# Nanobody mutations against dynein light chain

The target is dynein light chain: MSKPVEHKVVIKSVDMADEMQTDCIDVITSAVEKFSVEKDMAASIKREFDKKYQPTWHCIVGKRFGSYVTHETRHFIYMYIDEYAVLLFKSG

The starting nanobody, numbered sequentially along its chain: QVQLQESGGGLVQPGGSLRLSCAASGSNLNNVPMGWYRQPPGKQREWVATISSSGSTRYADSVKGRFAISRDNAKNTVYLQMNDLKPEDTAVYYCNALANRELSWGQGTQVTVSS

The predicted pose of the binder on its target:
Amino acid sequence: MSKPVEHKVVIKSVDMADEMQTDCIDVITSAVEKFSVEKDMAASIKREFDKKYQPTWHCIVGKRFGSYVTHETRHFIYMYIDEYAVLLFKSG
Amino acid sequence: QVQLQESGGGLVQPGGSLRLSCAASGSNLNNVPMGWYRQPPGKQREWVATISSSGSTRYADSVKGRFAISRDNAKNTVYLQMNDLKPEDTAVYYCNALANRELSWGQGTQVTVSS
């Protein structure tokens, strides 16, 4: 039996509680494993966080983008998983 | 950077118990979030339990009341006590740690629950 695919995960910037960071990594990992299109990854991630942590979350998944956003305190993460950059934050 | 090594797996009958260990080296993991995951045969890896930097624990519904995660910071080790084991718990168990903003995984230890 082969080992599961191991993703390279690096948090670049974060303002978020530890438990929520762990949820982020798990949810984001599942999304990139399940979907091949960045938009579908982002939609899946956003919907799971709206459900668990209340609206309104925003998610961007891509390989190369700039961003400048305002977020609620303790509700922001910017991380890489393999070639994808993932921005997830709550605002609104 | 951080190296993780699981141990304690094996063959056990239904209803039995095992205690898994995840030892860390290469960095001090005091108050580092850590977790246990498992990959059942032919299935995707799934979350089992997490222990936060403050020591708070969370569990997957399928293992609540049967499994307990704990940490010994002095030994840089996280444990998973597994009680009332079921055939469905058969899997390779992996630990991970989120240290220095980077996720690290161990190599896994096999748990087989079979009569």
């Amino acid at each position: 039996m082969s080992k599961p695919v191991e993703h390279k995960v690096v948090i670049k910037s974060v303002d978020m509680a530890d438990e929520m960071q762990t949820d982020c990594i798990d949810v984001i990992t599942s999304a990139v494993e399940k979907f091949s299109v960045e938009k579908d990854m982002a939609a899946s991630i956003k919907r799971e966080f709206d459900k668990k942590y209340q609206p309104t979350w925003h998610c961007i998944v891509g390989k190369r983008f700039g961003s400048y956003v305002t977020h609620e305190t303790r509700h922001f993460i910017y991380m890489y998983i393999d070639e994808y950059a993932v921005l997830l934050f709550k605002s609104g | 950077q951080v190296q993780l090594q699981e141990s304690g797996g094996g063959l056990v009958q239904p209803g039995g118990s095992l205690r898994l260990s995840c030892a860390a080296s290469g960095s001090n993991l005091n108050n580092v979030p850590m977790g246990w995951y498992r990959q059942p045969p032919g299935k995707q890896r799934e979350w089992v339990a997490t222990i936060s930097s403050s020591g708070s624990t969370r569990y997957a519904d399928s293992v609540k009341g049967r499994f307990a995660i704990s940490r010994d910071n002095a030994k840089n080790t996280v444990y998973l006590q597994m009680n009332d084991l079921k055939p469905e718990d058969t899997a390779v168990y992996y630990c991970n740690a989120l240290a220095n903003r980077e996720l690290s995984w161990g190599q896994g230890t096999q748990v087989t629950v079979s009569s």

All structures and outcomes here come from computation, and none has been measured by experiment.

## Ser53Asn/Leu98Tyr/Arg101Trp/Glu102Val

In the binder's CDR2 loop, Ser53 hydrogen-bonds to target Asp18. In CDR3, Leu98 rests against target Ile11 and Ile25, Arg101 bonds to the backbone of target Ile11 and Lys12, and Glu102 grazes target Val9 and Val10. Are these mutations likely to reinforce the interaction?

Result: No, it is predicted to stay about the same, so the starting nanobody remains the working design.

The pose shifts. Tyr98 hydrogen-bonds to the backbone of target Val9, Trp101 lies along that strand, and Val102 reaches target Glu6. Binder positions 53 and 103 lose their hydrogen bonds, so gains and losses may cancel.

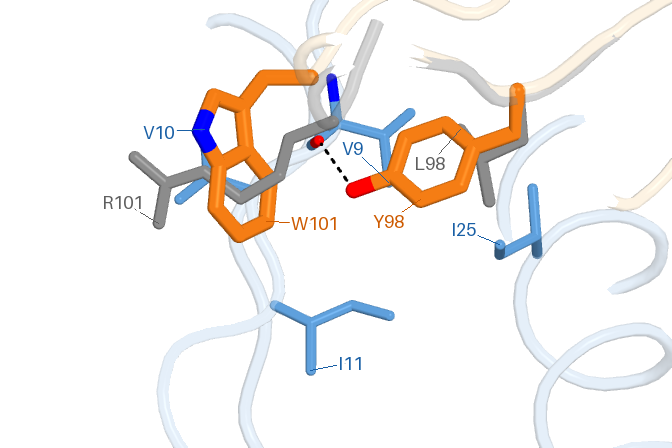
Arg101Trp and Leu98Tyr near target Val9, Val10, Ile11 and Ile25, with the old binder laid onto the new pose (old side chains gray, new ones orange, target residues blue). These views use one predicted model apiece and draw its polar contacts as dashes; a bond that most other predictions lack is treated as absent in the text.

## Ser53Thr/Ser56Ala/Leu98Lys/Arg101Leu

Binder Ser53 bonds to target Asp18 and Ser56 brushes target Glu19, while Leu98 and Arg101 both lean on target Ile11. How do these mutations change binding?

Result: They are predicted to erode it severely.

No reliable pose emerges. Placing a charged lysine against hydrophobic isoleucines may be costly, but the four changes cannot be separated.

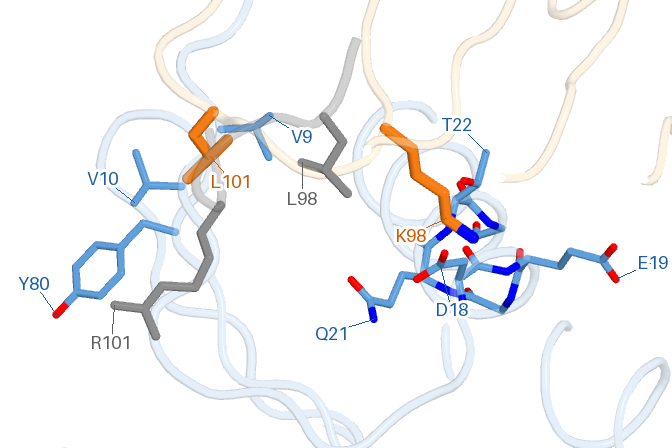
Arg101Leu and Leu98Lys laid onto the earlier pose, with target residues including Val9, Val10 and Asp18 to Asp23.

## Ser53Lys/Arg101Leu

Binder Ser53 bonds to Asp18 on the target's helix, and binder Arg101 holds the target's strand at Ile11 and Lys12. Does this pair leave binding better or worse than in the working design?

Result: Far worse, by prediction.

The binder finds no dependable placement. This candidate and the previous one both replace Ser53 and introduce Leu101, so either change could be responsible.

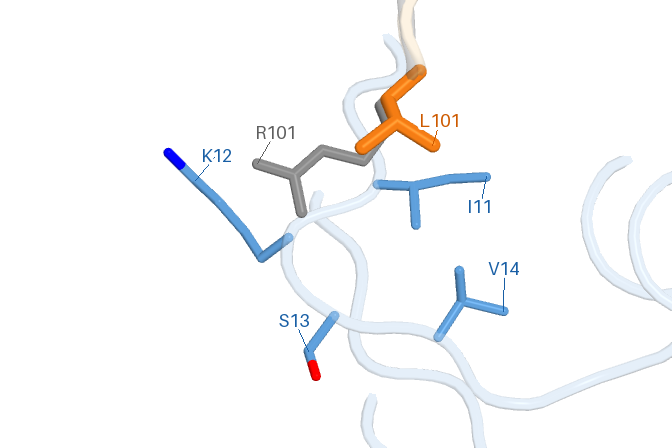
Arg101Leu beside target Ile11, Lys12, Ser13 and Val14.

## Asn30Gly/Val32Ser/Met34Phe/Arg101Gly

The binder's CDR1 residues Asn30, Val32 and Met34 make no steady target contact, whereas Arg101 both touches target Ile11 and pairs with its backbone. Would these mutations make the binder better?

Result: Probably not; predicted binding looks unchanged, and the mutations are dropped.

The CDR1 positions stay out of contact, and Gly101 keeps only the backbone hydrogen bond. That bond needs no side chain, which may explain why arginine seems dispensable.

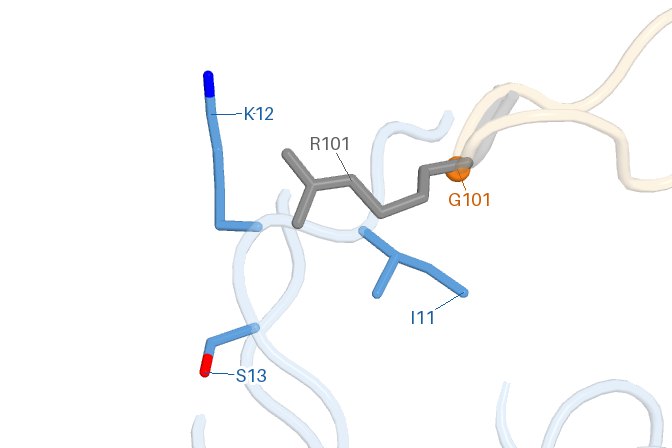
Arg101Gly beside target Ile11, Lys12 and Ser13.

## Pro33Asp/Ser52Thr

Binder Pro33, in CDR1, sits against target Asp18, and binder Ser52 skims target Glu19. Is this pair likely to reinforce the interaction?

Result: No, it is predicted to undermine it badly.

The complex cannot be modelled with confidence. A new carboxylate facing the acidic helix would plausibly be repelled, although Thr52 may also contribute.

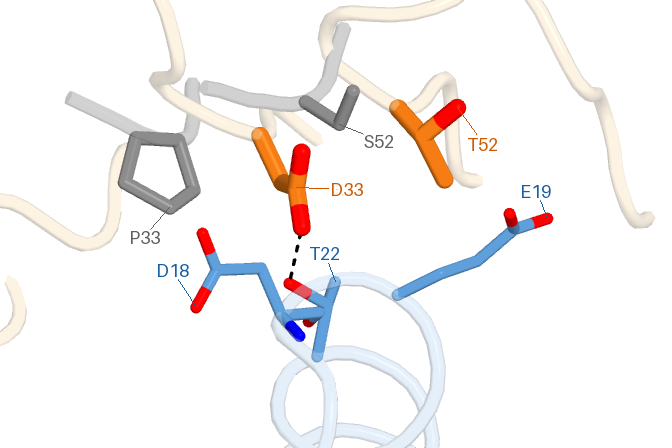
Pro33Asp and Ser52Thr near target Asp18, Glu19 and Thr22.

## Val32Ser/Pro33Trp

Binder Val32 has no lasting target contact, and its neighbor Pro33 reaches only target Asp18. What do these mutations do to binding?

Result: They are predicted to boost it, and both enter the working design.

Trp33 spreads over target Asp18, Thr22 and Ile25 and hydrogen-bonds to target Gln21, while binder Leu98 gives up Ile25. Ser32 makes no steady contact. The broad indole ring's coverage of the helix is a plausible reason, though the pair is tested together.

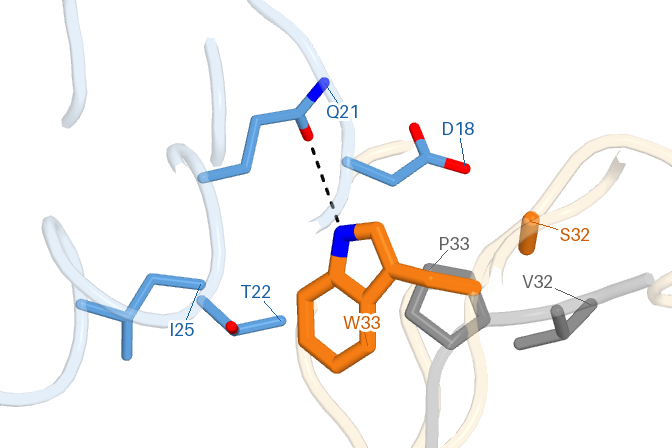
Pro33Trp and Val32Ser with target Asp18, Gln21, Thr22 and Ile25.

## Ser56Tyr/Leu98Phe

Binder Ser56 lies at the fringe of target Glu19, and binder Leu98 now contacts only target Ile11. Do two aromatic replacements leave binding better or worse?

Result: Predicted binding is much worse.

No trustworthy pose shows why. Either ring might be too bulky for its site, although tyrosine fits at position 98 in the first candidate's shifted pose.

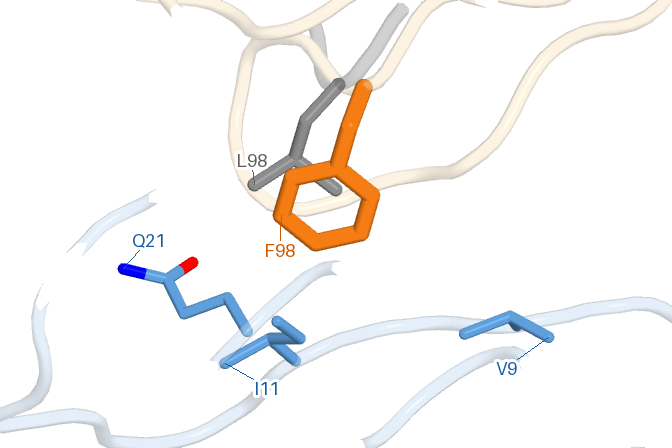
Leu98Phe near target Val9, Ile11 and Gln21.

## Thr50Ile/Ser54Asp/Thr57Ala/Arg101Asn

In the binder's CDR2, Thr50 just reaches target Thr22, while Ser54 and Thr57 have no steady partners. Binder Arg101 lies against target Ile11 and bonds to its backbone. Would these mutations improve the binder?

Result: Probably, yes. Predicted binding improves, and all four are carried forward.

Ile50 nestles against target Asp18, Glu19 and Thr22, and Asn101 preserves the backbone bond. Binder Ser52 replaces Ser53 as the hydrogen-bond partner of Asp18, while Asp54 and Ala57 stay out of contact. Fuller packing along the helix may explain the gain, but no single mutation is isolated.

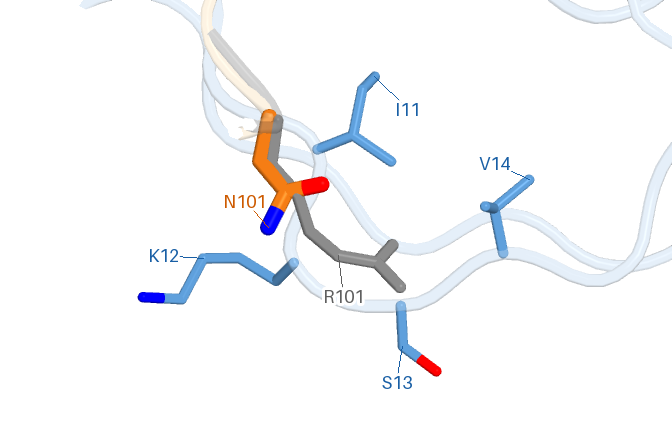
Arg101Asn beside target Ile11, Lys12, Ser13 and Val14.

## Asn31Val/Arg58His

Binder Asn31, in CDR1, has no regular target contact, while Arg58, in CDR2, forms a salt bridge with target Glu19. Are these mutations likely to reinforce the interaction?

Result: Yes, it is predicted to be reinforced, and both join the working design.

His58 still touches target Glu19 but without the salt bridge, and Val31 gains no partner. The contacts do not explain the improvement.

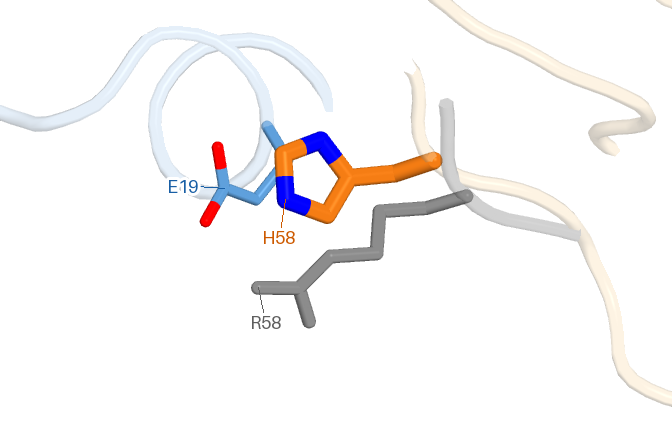
Arg58His beside target Glu19.

## Ile50Ser/Asn101Gln/Glu102Lys/Leu103Tyr

Binder Ile50 presses on the target helix. In CDR3, Asn101 and Leu103 pair with the backbones of target Ile11 and Val9, and Glu102 touches target Val10. How does this set change binding?

Result: It is expected to erode binding heavily.

There is no reliable pose to inspect. A small serine may give up helix packing while the CDR3 changes disturb the strand pairing.

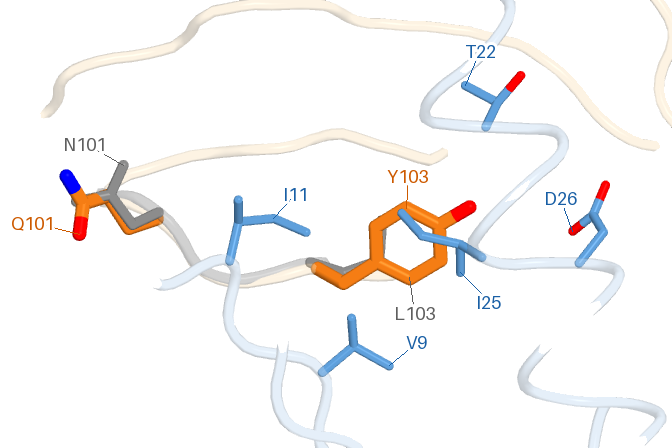
Leu103Tyr and Asn101Gln laid onto the earlier pose, with target Val9, Ile11, Thr22, Ile25 and Asp26.

## Trp33Thr/Asn101Gly

Binder Trp33 spans target Asp18, Gln21, Thr22 and Ile25, and binder Asn101 bonds through its backbone to target Ile11. Is binding better or worse with this pair?

Result: Far worse, as modelled.

Thr33 only grazes target Asp18 and Thr22, and binder Ile50 and Glu102 also lose contacts. Gly101 keeps its backbone bond and is tolerated in an earlier candidate, so losing the large ring is the likelier cause.

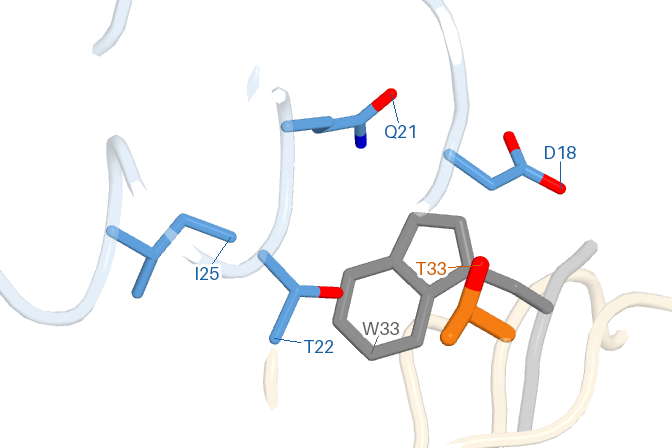
Trp33Thr with target Asp18, Gln21, Thr22 and Ile25.

## Asn101Leu/Leu103Pro

Binder Asn101 and Leu103 make backbone hydrogen bonds with target Ile11 and Val9, respectively. Would these mutations make the binder better?

Result: Probably not; the prediction is much worse.

No convincing complex forms. Proline lacks an amide hydrogen and suits strands poorly, so it may break the pairing. Leu101 is also suspect, since the earlier candidates carrying it fare badly too.

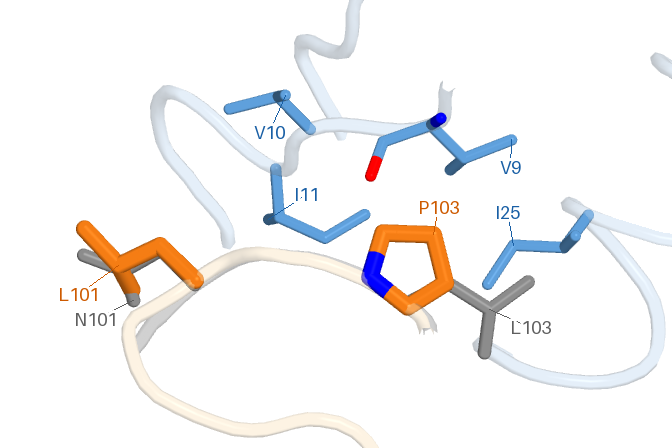
Asn101Leu and Leu103Pro laid onto the earlier pose, with target Val9, Val10, Ile11 and Ile25.

## Trp33Val/His58Arg

Binder Trp33 covers the target helix from Asp18 to Ile25, and binder His58 rests on target Glu19. Is this pair likely to reinforce the interaction?

Result: No, it is predicted to undermine it greatly.

Val33 reaches only target Asp18, which binder Ile50 no longer touches. Arg58 restores the salt bridge, but that apparently cannot make up for the lost coverage of the helix.

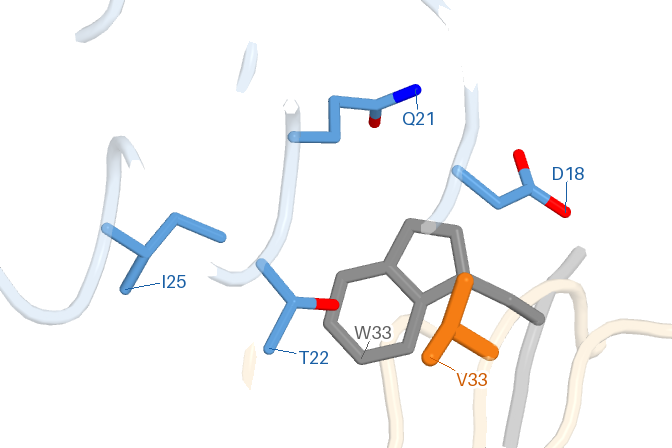
Trp33Val with target Asp18, Gln21, Thr22 and Ile25.

## Ser52Gly/Leu103Ile

Binder Ser52 hydrogen-bonds to target Asp18, and binder Leu103 both touches target Val9 and pairs with its backbone. What do these mutations do to binding?

Result: They are predicted to erode it.

Ile103 keeps those contacts and adds target Ile25, while Gly52 loses the bond to Asp18. The missing hydroxyl, a good partner for a carboxylate, may outweigh the extra packing, though neither change is tested alone.

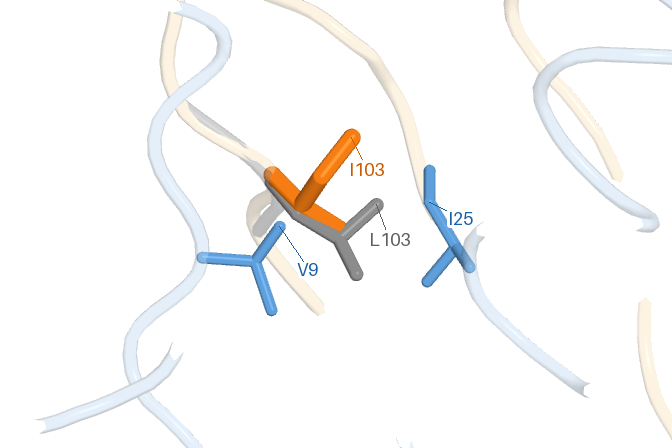
Leu103Ile with target Val9 and Ile25.

## Trp33Ile/Ile50Thr/His58Arg/Asn101Gly

Binder Trp33, Ile50 and His58 line the target helix, and binder Asn101 pairs with target Ile11. Do these mutations leave binding better or worse?

Result: Computed binding is far worse.

Ile33 touches target Asp18 and Gln21 but misses Thr22 and Ile25, and binder Thr50 retains only target Thr22. Arg58 regains its salt bridge and Gly101 keeps its backbone bond, so thinner packing on the helix is the likely problem.

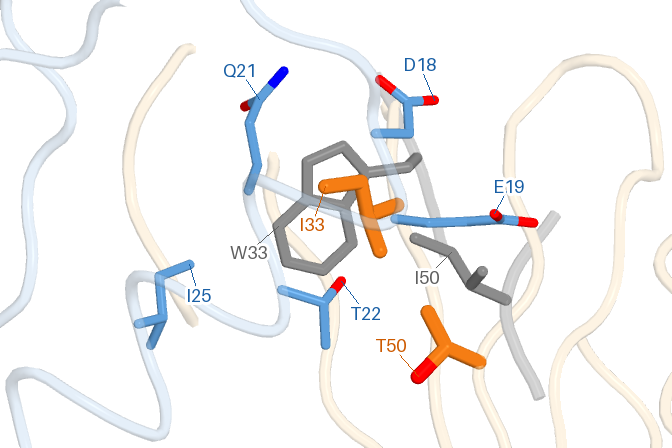
Trp33Ile and Ile50Thr with target Asp18, Glu19, Gln21, Thr22 and Ile25.

## Ile50Gln/Ser52His

Binder Ile50 fits against target Asp18, Glu19 and Thr22, and binder Ser52 bonds to Asp18. Would this pair improve the binder?

Result: Probably not; predicted binding looks far worse.

Gln50 hydrogen-bonds to all three target residues and His52 bonds to Asp18, but binder Trp33 loses touch with target Thr22. The larger polar side chains may disturb the fit, and their bonds may not repay the cost of shedding water.

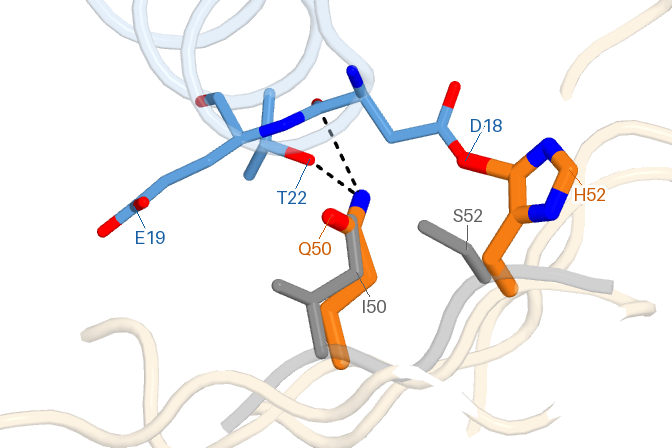
Ile50Gln and Ser52His with target Asp18, Glu19 and Thr22.

## Ser32Gln/Ile50Val/Ser52Thr/Leu103Pro

Binder Ser32 brushes target Asp18, which binder Ile50 and Ser52 engage more closely. Binder Leu103 pairs with target Val9. Are these mutations likely to reinforce the interaction?

Result: No, they are predicted to undermine it severely.

The binder's placement is uncertain. Pro103 may disrupt the strand pairing while Val50 and Thr52 alter the fit on the helix, but their separate effects are unknown.

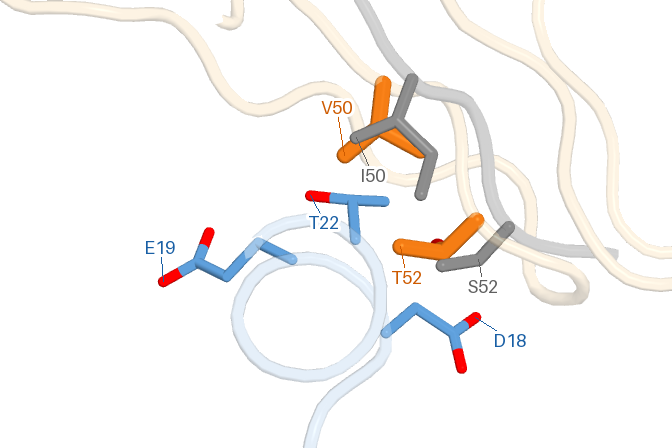
Ile50Val and Ser52Thr with target Asp18, Glu19 and Thr22.

## The final design and what the target favors

The best design is the working design reached with Asn31Val/Arg58His, and it is predicted to bind far better than the start. In all, it carries Asn31Val/Val32Ser/Pro33Trp/Thr50Ile/Ser54Asp/Thr57Ala/Arg58His/Arg101Asn.

Final sequence: QVQLQESGGGLVQPGGSLRLSCAASGSNLNVSWMGWYRQPPGKQREWVAIISSDGSAHYADSVKGRFAISRDNAKNTVYLQMNDLKPEDTAVYYCNALANNELSWGQGTQVTVSS

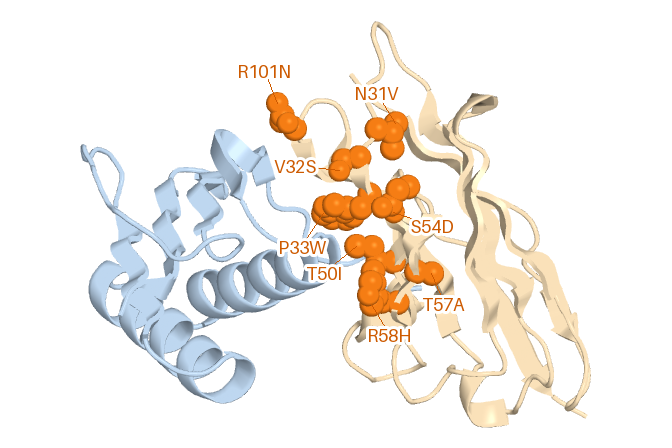
The whole final complex, with the target pale blue, the binder pale orange and side chains that differ from the start as orange spheres.

The predictions favor close packing on the target helix from Asp18 to Asp26. On the binder, that means a large aromatic tryptophan at 33, a hydrophobic isoleucine at 50 and a small hydrogen-bonding serine at 52. Histidine serves at 58, where a salt bridge appears unnecessary.

Along the target strand from Val9 to Ile11, they favor backbone pairing through binder positions 101 and 103, with leucines at 98 and 103 supplying nonpolar contact. Position 101 accepts side chains as different as glycine, asparagine and arginine. In the binder's framework, Tyr37 bonds to target Asp26, while Arg45, Tyr94 and Gln107 meet the target's N-terminal loop.

Judging from mutations tested in combination, the predictions disfavor smaller or acidic residues at 33, polar ones at 50, replacement of Ser52, lysine or phenylalanine at 98, leucine at 101 and proline at 103. They also argue against trading helix packing for extra hydrogen bonds or a salt bridge.